Designing a minibinder against Nocardia farcinica NrdR

A tyrosine sits beside a proline in a loop near the N terminus of NrdR, a transcriptional repressor from Nocardia farcinica. Its ring marks one end of the site covered by our 86-residue minibinder.

Target sequence: MHCPYCRHPDSRVVDSREAEEGAAIRRRRSCPNCGRRFTTVETAILSVVKRSGVTEPFSREKVIRGVRRACQGREVDDDALNLLAQQVEDAVRAKGSPEVPSHEVGLAILGPLRDLDEVAYLRFASVYRSFTSAEDFEREISEMRAARARAGATAD

Starting binder: EPDISFIVNFDSKNKTADVKIYEVIDGKKIFLNEGKLKYKEIIKDGKPYAEVWYTFKKDGRTYHLYLLHRKLKNGFQEVQAAIGVQ

Co-folded model of the target and the binder:
Amino acid sequence: MHCPYCRHPDSRVVDSREAEEGAAIRRRRSCPNCGRRFTTVETAILSVVKRSGVTEPFSREKVIRGVRRACQGREVDDDALNLLAQQVEDAVRAKGSPEVPSHEVGLAILGPLRDLDEVAYLRFASVYRSFTSAEDFEREISEMRAARARAGATAD
Amino acid sequence: EPDISFIVNFDSKNKTADVKIYEVIDGKKIFLNEGKLKYKEIIKDGKPYAEVWYTFKKDGRTYHLYLLHRKLKNGFQEVQAAIGVQ
């Protein structure tokens, strides 16, 4: 790894530790050329491609912020939001696509959010799917009722 | 030594990287700086990388960053960073 100070191509590892719950390795390095110490971070990250072609890291915090807006006025605690964000990350990772479009993150939110709070789900879905009429809401409510009926039938 | 965190968004169409840098104090991220930088395509250990050098000054400190990025299979991306503060 290049020294960020003098651009020397090599450095000596002084210390290593896990970071981000084992998702990253942080190392302390010393440059043999300039003698300075610096930190390196190595990680494999899940990334999202926006419609513009810009790539950004997947963010549980961004998922939580988006869902929290839909939950305004609802009795939904932070533990439930953290669990939802983990479920969304797991679903996105399971797709195995070479690039993860940002709209697929939104799709992955819908199921867990519906299970969490139906009102928040309808608020989120109305924006995400660009509802333009009351008929769009009626169709969504009908699908929610049908899904509930299937779950109840299998529980019998 | 300050604890530095960063977010990098790569634009393969324009060959740019949007870099946002934070200092982490007591688990909170404090914004330091951001930049939109052109990256250079390089080969390291037989693998293609996007390479970015970024240096800036704030509050009497100089921050030096060296970033490497490459796409992996299945949507993952490898990011390596070297970070120095003086």
């Amino acid at each position: 790894m290049h020294c960020p100070y003098c651009r020397h191509p090599d450095s000596r590892v002084v210390d290593s530790r896990e970071a981000e719950e084992g998702a990253a390795i942080r190392r302390r390095r010393s440059c043999p050329n300039c003698g300075r110490r610096f930190t390196t971070v190595e990680t494999a990250i899940l990334s999202v491609v926006k419609r513009s072609g810009v790539t950004e890291p997947f963010s549980r915090e961004k998922v939580i912020r988006g869902v929290r807006r839909a939950c305004q006025g609802r009795e939904v605690d932070d533990d439930a939001l953290n669990l939802l964000a983990q479920q969304v990350e797991d679903a996105v990772r399971a797709k195995g696509s070479p690039e993860v479009p940002s709209h697929e993150v939104g799709l992955a939110i819908l199921g867990p959010l519906r299970d969490l709070d139906e009102v928040a789900y309808l608020r989120f879905a109305s924006v995400y799917r660009s509802f333009t009429s009351a008929e769009d809401f009626e169709r969504e409510i009908s699908e929610m009722r049908a899904a509930r009926a299937r779950a109840g039938a299998t529980a019998d | 030594e300050p604890d530095i965190s960063f977010i990098v968004n790569f634009d393969s169409k324009n060959k740019t990287a949007d870099v946002k840098i934070y200092e982490v104090i007591d688990g909170k991220k404090i914004f330091l700086n951001e930049g939109k930088l052109k990256y250079k395509e390089i080969i390291k250990d037989g693998k293609p990388y996007a390479e970015v050098w970024y240096t800036f000054k704030k509050d009497g400190r100089t921050y030096h960053l060296y970033l490497l990025h490459r796409k992996l299979k299945n949507g993952f991306q490898e990011v390596q960073a070297a970070i120095g503060v003086q």

All structures and effects on binding described here come from computer modeling, and none has been measured.

At the start, binder H64 rests against that proline and tyrosine, target P4 and Y5. The binder's strand 7 pairs with a target strand, with V79, A81 and I83 making backbone hydrogen bonds to target T43, V41 and T39. The binder's strand 1 lies against target V54 to E56, and binder E1 forms a salt bridge with target R28. Each trial mutates the best binder so far, called the parent sequence.

Trial 1. In the H64F variant, predicted binding is weaker than in the parent sequence. The histidine in strand 6 lies against target P4 and Y5, whereas the phenylalanine variant cannot be placed reliably on the target. Both side chains are aromatic, so histidine's smaller size or its polar nitrogens may matter here.

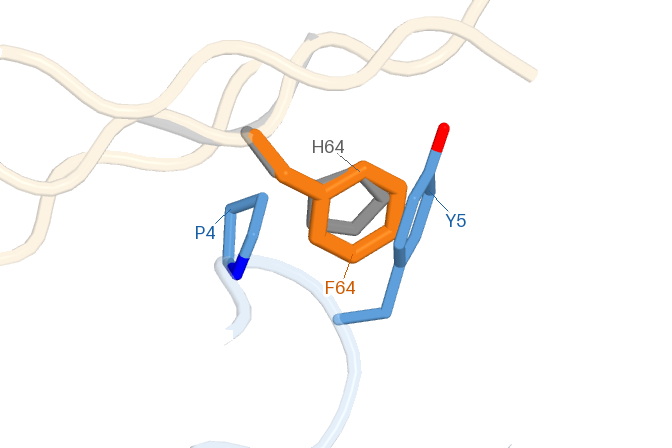
H64F beside target P4 and Y5, with the parent laid onto the new pose, the old side chain in gray, the new one in orange and target residues in blue. Throughout, dashed lines are the polar contacts of just the one model drawn; the text goes by what most predictions agree on, which may be fewer bonds.

Trial 2. In the modeled complex, the W53T variant binds about as favorably as the parent sequence. The tryptophan in strand 5 touches target H2 and R7, while the smaller threonine keeps only the R7 contact. Other residues may compensate: binder E51 gains a salt bridge with target R7, and binder Y66 meets target P4 and R7.

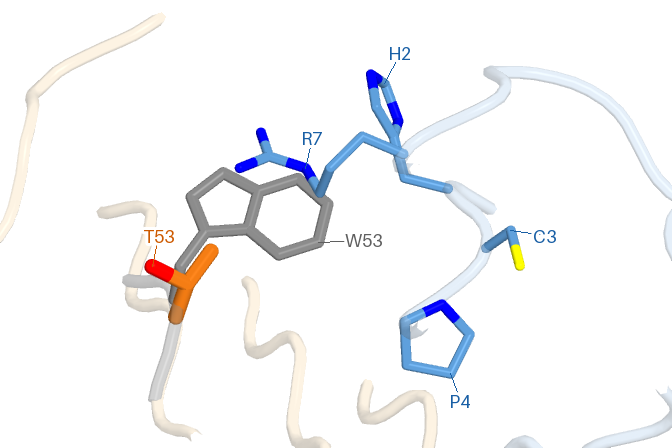
W53T with target H2, C3, P4 and R7.

Trial 3. The F10H variant is predicted to be about as good a binder as the parent sequence. This strand 1 position loses its backbone hydrogen bond to target T55, and the binder shifts. Strand 7 gives up contacts with target I45 and M1, perhaps offset by new polar contacts from the binder's N terminus to target R26 and T39.

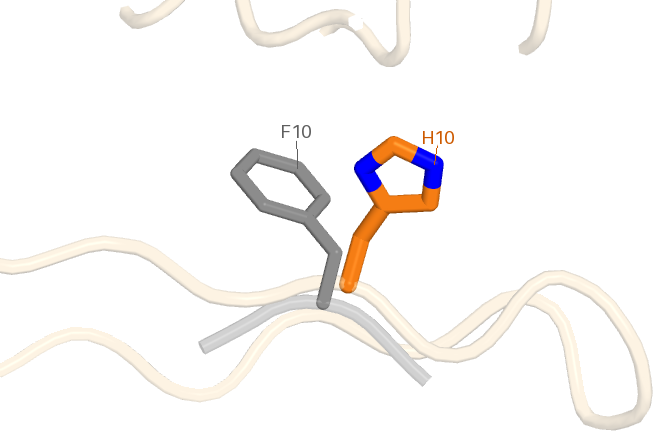
F10H, with the parent laid onto the new pose and no target residue near enough to draw.

Trial 4. Here we model E1Y+A82L+Q86N, and it appears to impair binding severely. In the parent sequence, E1 pairs with target R28, A82 nestles against target M1, P4 and F38, and binder Q86 contacts target Y5 and R36. The variant has no dependable bound arrangement. A lost charge, crowding by leucine and a shorter amide are all plausible causes, but the trial cannot separate them.

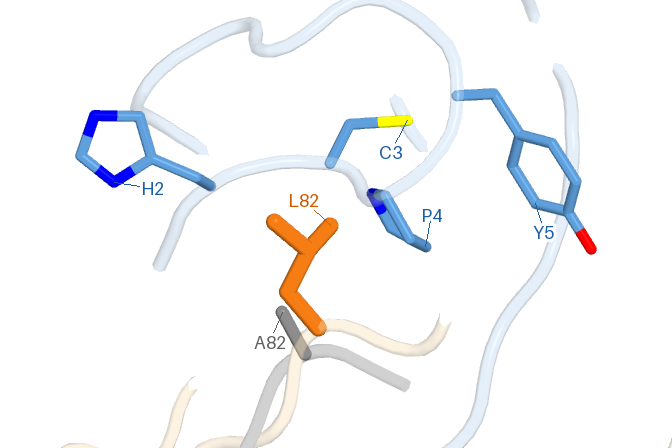
A82L near target H2, C3, P4 and Y5, with the parent laid onto the new pose.

Trial 5. Placed in the parent sequence, I7L+W53Y+Q80K seems inconsequential for predicted binding. Leucine reaches target P57, where isoleucine has no lasting contact. Tyrosine keeps tryptophan's packing against target R7 and replaces its packing against target H2 with a hydrogen bond. Lysine touches target M1 and E42 just as glutamine does, without forming a salt bridge to the glutamate.

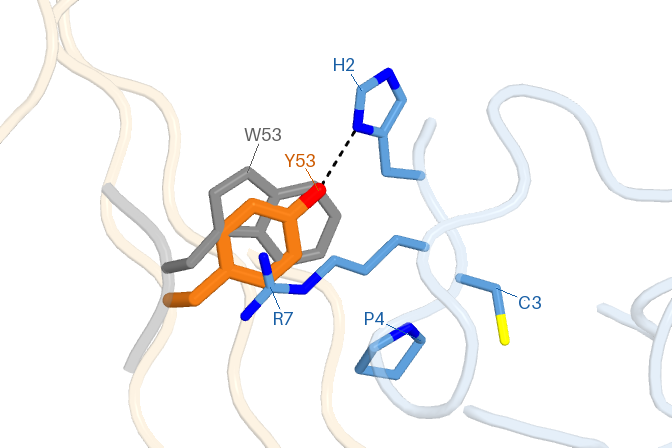
W53Y with target H2, C3, P4 and R7.

Trial 6. If you make I7Y, computed binding stays about where it is. Unlike the isoleucine, the tyrosine extends from strand 1 to lie against target P57 and S59 and hydrogen bond to the proline's backbone. However, binder K20 now approaches target R65, and repulsion between these positive charges may cancel any benefit.

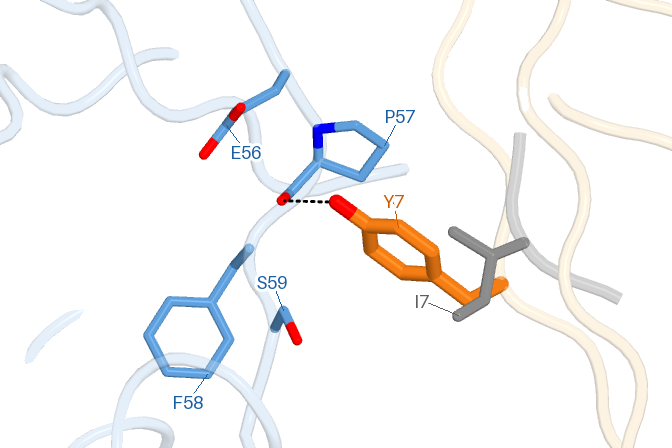
I7Y with target E56, P57, F58 and S59.

Trial 7. In the E1D+D3N+F10I variant, predicted binding is about as strong as in the parent sequence. Aspartate at position 1 preserves the negative charge and the salt bridge with target R28. Binder N3 hydrogen bonds to target R26, which D3 only grazes, while position 10 loses its backbone bond to target T55. These changes may balance one another.

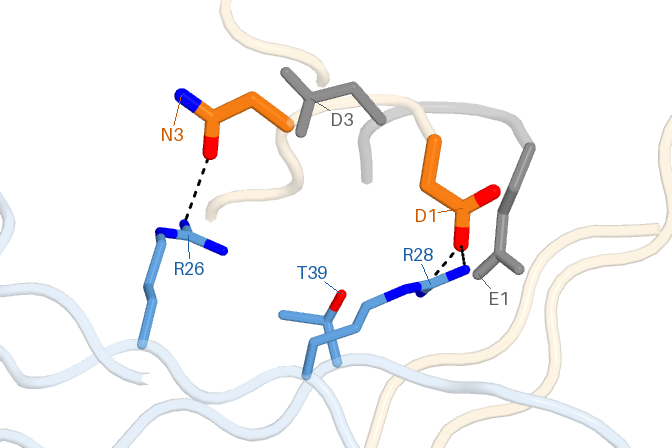
E1D+D3N with target R26, R28 and T39.

Trial 8. In the computed complex, the L65I variant binds about as favorably as the parent sequence. The leucine in strand 6 only brushes target P4, and its isomer makes no persistent contact, so little seems to be at stake. Binder N9 picks up contacts with target V54 and T55, without evident benefit.

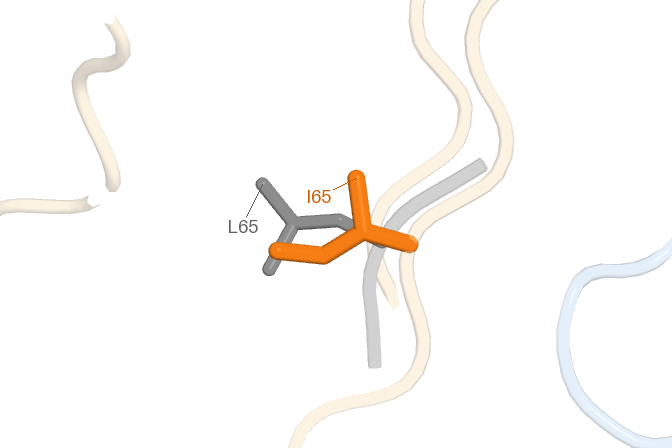
L65I, with no target residue near enough to draw.

Trial 9. The F10L variant is expected to be about as good a binder as the parent sequence. The backbone bond to target T55 disappears and the binder shifts, leaving the leucine just within reach of target N82. As with F10H, contacts with target I45 are traded for hydrogen bonds to target R26 and T39. Binder I7 also meets target Q86.

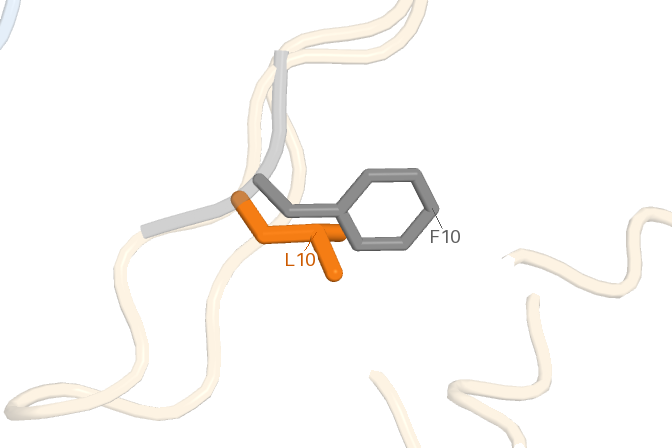
F10L, with the parent laid onto the new pose and no target residue near enough to draw.

Trial 10. When F10Y is modeled, it appears to impair binding. The phenylalanine bonds to target T55 through its backbone, but with tyrosine the binder's placement becomes uncertain. Histidine, isoleucine and leucine all lose that bond at no clear cost, so its loss is an unlikely explanation. Tyrosine, the longest of these side chains, may simply fit poorly.

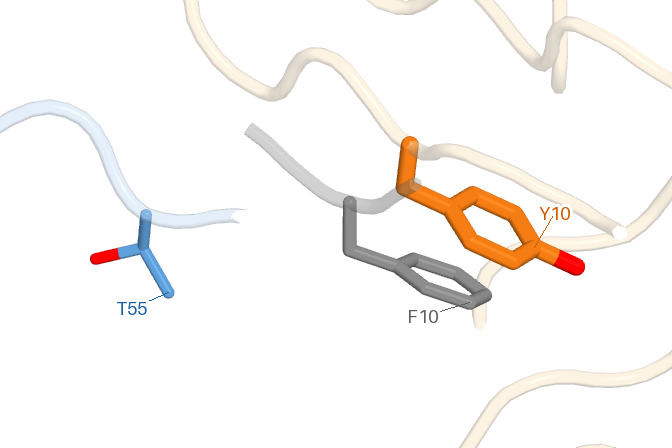
F10Y with target T55.

Trial 11. Introduced into the parent sequence, N9A seems highly favorable to predicted binding. Asparagine and alanine both lie against target E56, so the contacts do not explain this large gain. Removing a polar amide might help strand 1 settle in this pose. N9A is carried forward into the new parent sequence.

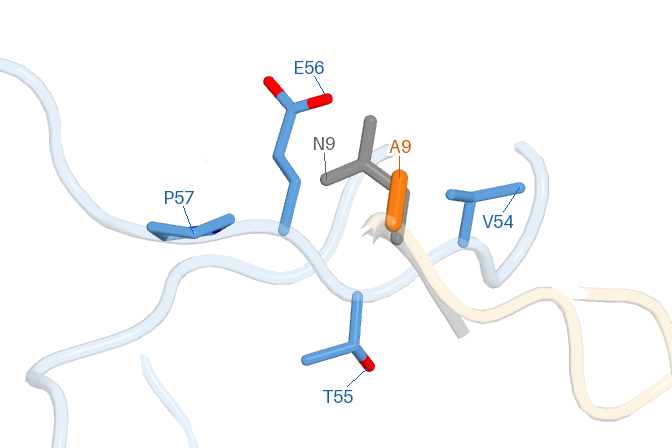
N9A with target V54, T55, E56 and P57.

Trial 12. If you make N74D in this new parent sequence, computed binding hardly moves. The loop asparagine only skims target S97 and P98, whereas aspartate sits against target G96 and makes a backbone hydrogen bond with target S97. Binder E1 also gains a bond to target T39. The loss of binder A9's contact with target E56 and binder Q77's bond to target S47 may offset these additions.

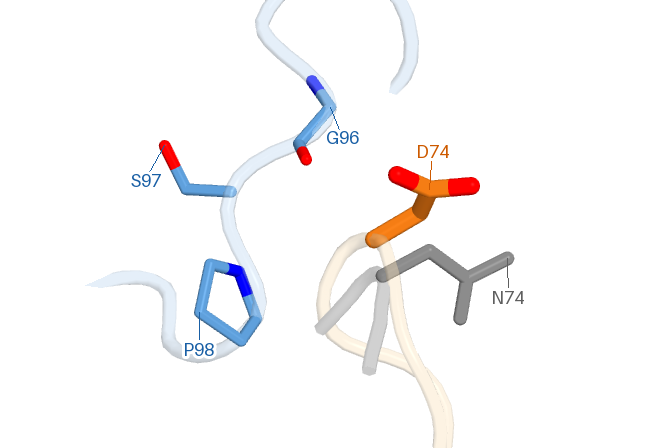
N74D with target G96, S97 and P98.

Trial 13. In the A81L variant, predicted binding is about as strong as in the parent sequence. Both residues make the same backbone hydrogen bond from strand 7 to target V41, and binder E1 again gains a bond to target T39. The larger side chain adds no packing, which suggests that this position works mainly through its backbone.

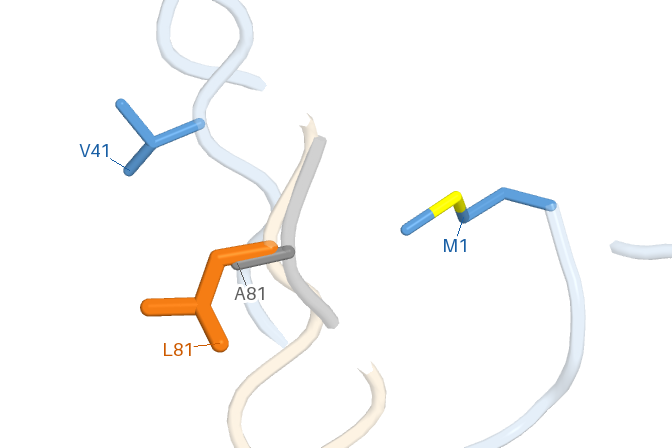
A81L with target M1 and V41.

Trial 14. In the modeled complex, the Q86Y variant binds about as favorably as the parent sequence. The binder's C-terminal residue switches from target Y5 to target R36, while binder E1 and Y66 add packing against target R28 and P4, respectively. Aromatic rings often sit well against arginine, but here the exchange looks even.

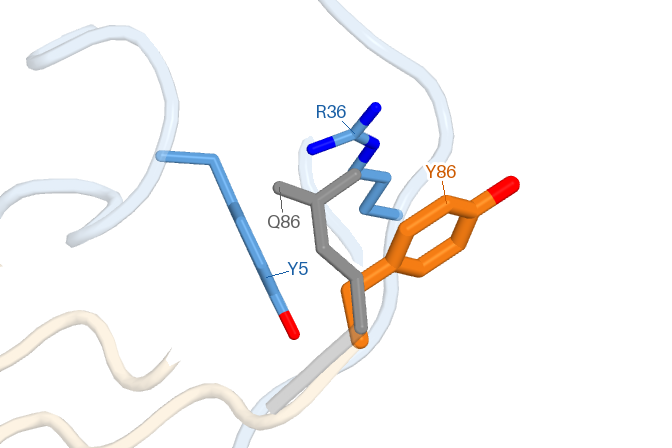
Binder mutation Q86Y with target Y5 and R36.

Trial 15. The G84I variant is predicted to be a worse binder than the parent sequence. The glycine in strand 7 scarcely reaches target P4, Y5 and F38. Isoleucine presses against the first two, but binder H64 loses its hold on both, and binder F76 leaves target A44. The branched side chain probably displaces the histidine, a cost that new contacts from binder E1 do not appear to repay.

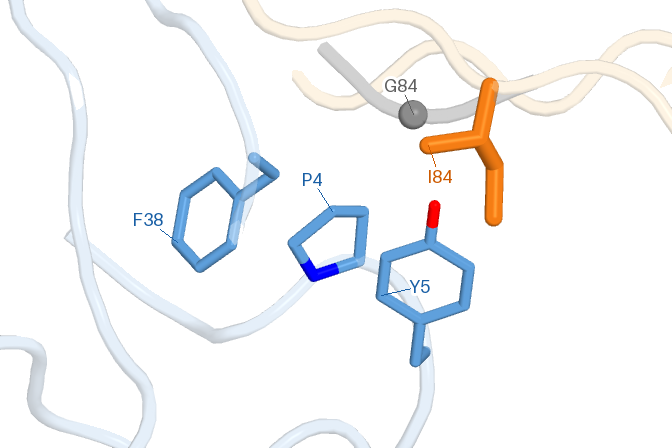
G84I with target P4, Y5 and F38.

Trial 16. The mutation modeled here is T55V, and it appears to enhance binding. Neither residue at this position in the binder's strand 5 keeps contact with the target, so the effect is presumably indirect. Valine retains threonine's branched shape but replaces its hydroxyl with a methyl, which may stabilize the binder's sheet. T55V joins N9A in the parent sequence.

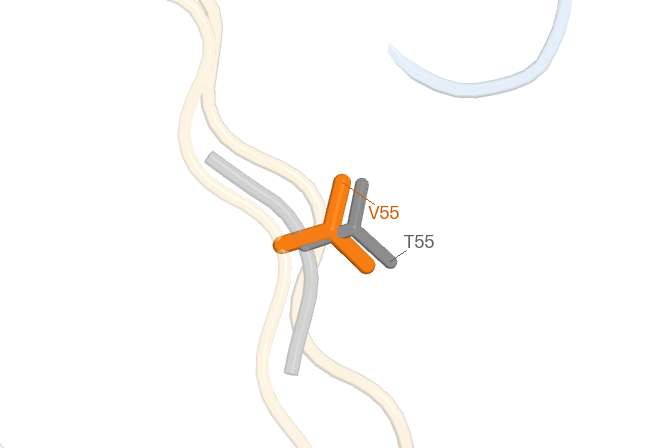
Binder mutation T55V, with no target residue near enough to draw.

Trial 17. Placed in the parent sequence, I7L+A9N+E78L seems favorable to predicted binding. The pose changes: position 7 leaves target P57 to pack against N82, L83 and Q86 on a target helix, and position 9 leaves target E56 to graze target N82. Binder L78 makes a backbone hydrogen bond to target T43, which E78 hardly reaches. Contacts from strand 1 to target V54 and T55 are lost, but binder F6 and K29 hydrogen bond to target Q86, and binder K20 pairs with target D79. This new footing may explain why A9 can be given up. No single mutation can be credited, and all three are kept.

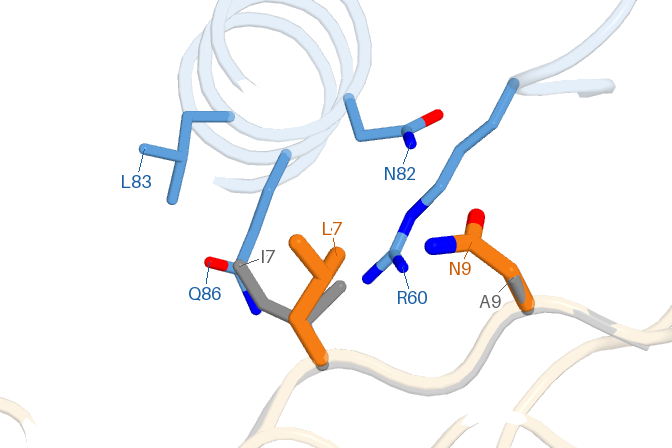
I7L+A9N near target R60, N82, L83 and Q86, with the parent laid onto the new pose.

The best design overall comes from trial 17. With position 9 back to asparagine, it differs from the start by I7L+T55V+E78L. Its interface is modeled with confidence, and it is predicted to bind far better than the starting binder.

Final binder: EPDISFLVNFDSKNKTADVKIYEVIDGKKIFLNEGKLKYKEIIKDGKPYAEVWYVFKKDGRTYHLYLLHRKLKNGFQLVQAAIGVQ

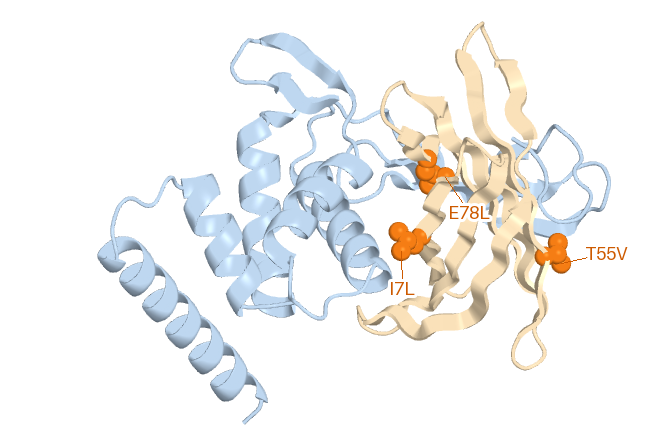
The whole final complex, with the target in pale blue, the binder in pale orange and side chains that differ from the start as orange spheres.

For this target, the predictions favor a binder strand whose backbone, at positions 79, 81 and 83, pairs with target T43, V41 and T39. Around target P4 and Y5, they favor histidine at binder position 64, with glycine at 84 to leave it room. Alanine at 82 is the cautious choice, although leucine is tried there only in combination. Position 53, beside target H2 and R7, is more tolerant.

The favored pose also engages the target helix, through leucine at binder position 7 and lysines at 20 and 29, while acidic residues at 1 and 3 meet target R28 and R26. Binder N74 and Q77 add hydrogen bonds around target P57 to S59. Valine is preferred to threonine at binder position 55, and leucines at 7 and 78 are supported only as part of a group. Alanine at 9 helps greatly in the pose where strand 1 lies against target E56. The predictions argue against phenylalanine at 64, tyrosine at 10, isoleucine at 84 and the combination E1Y+A82L+Q86N.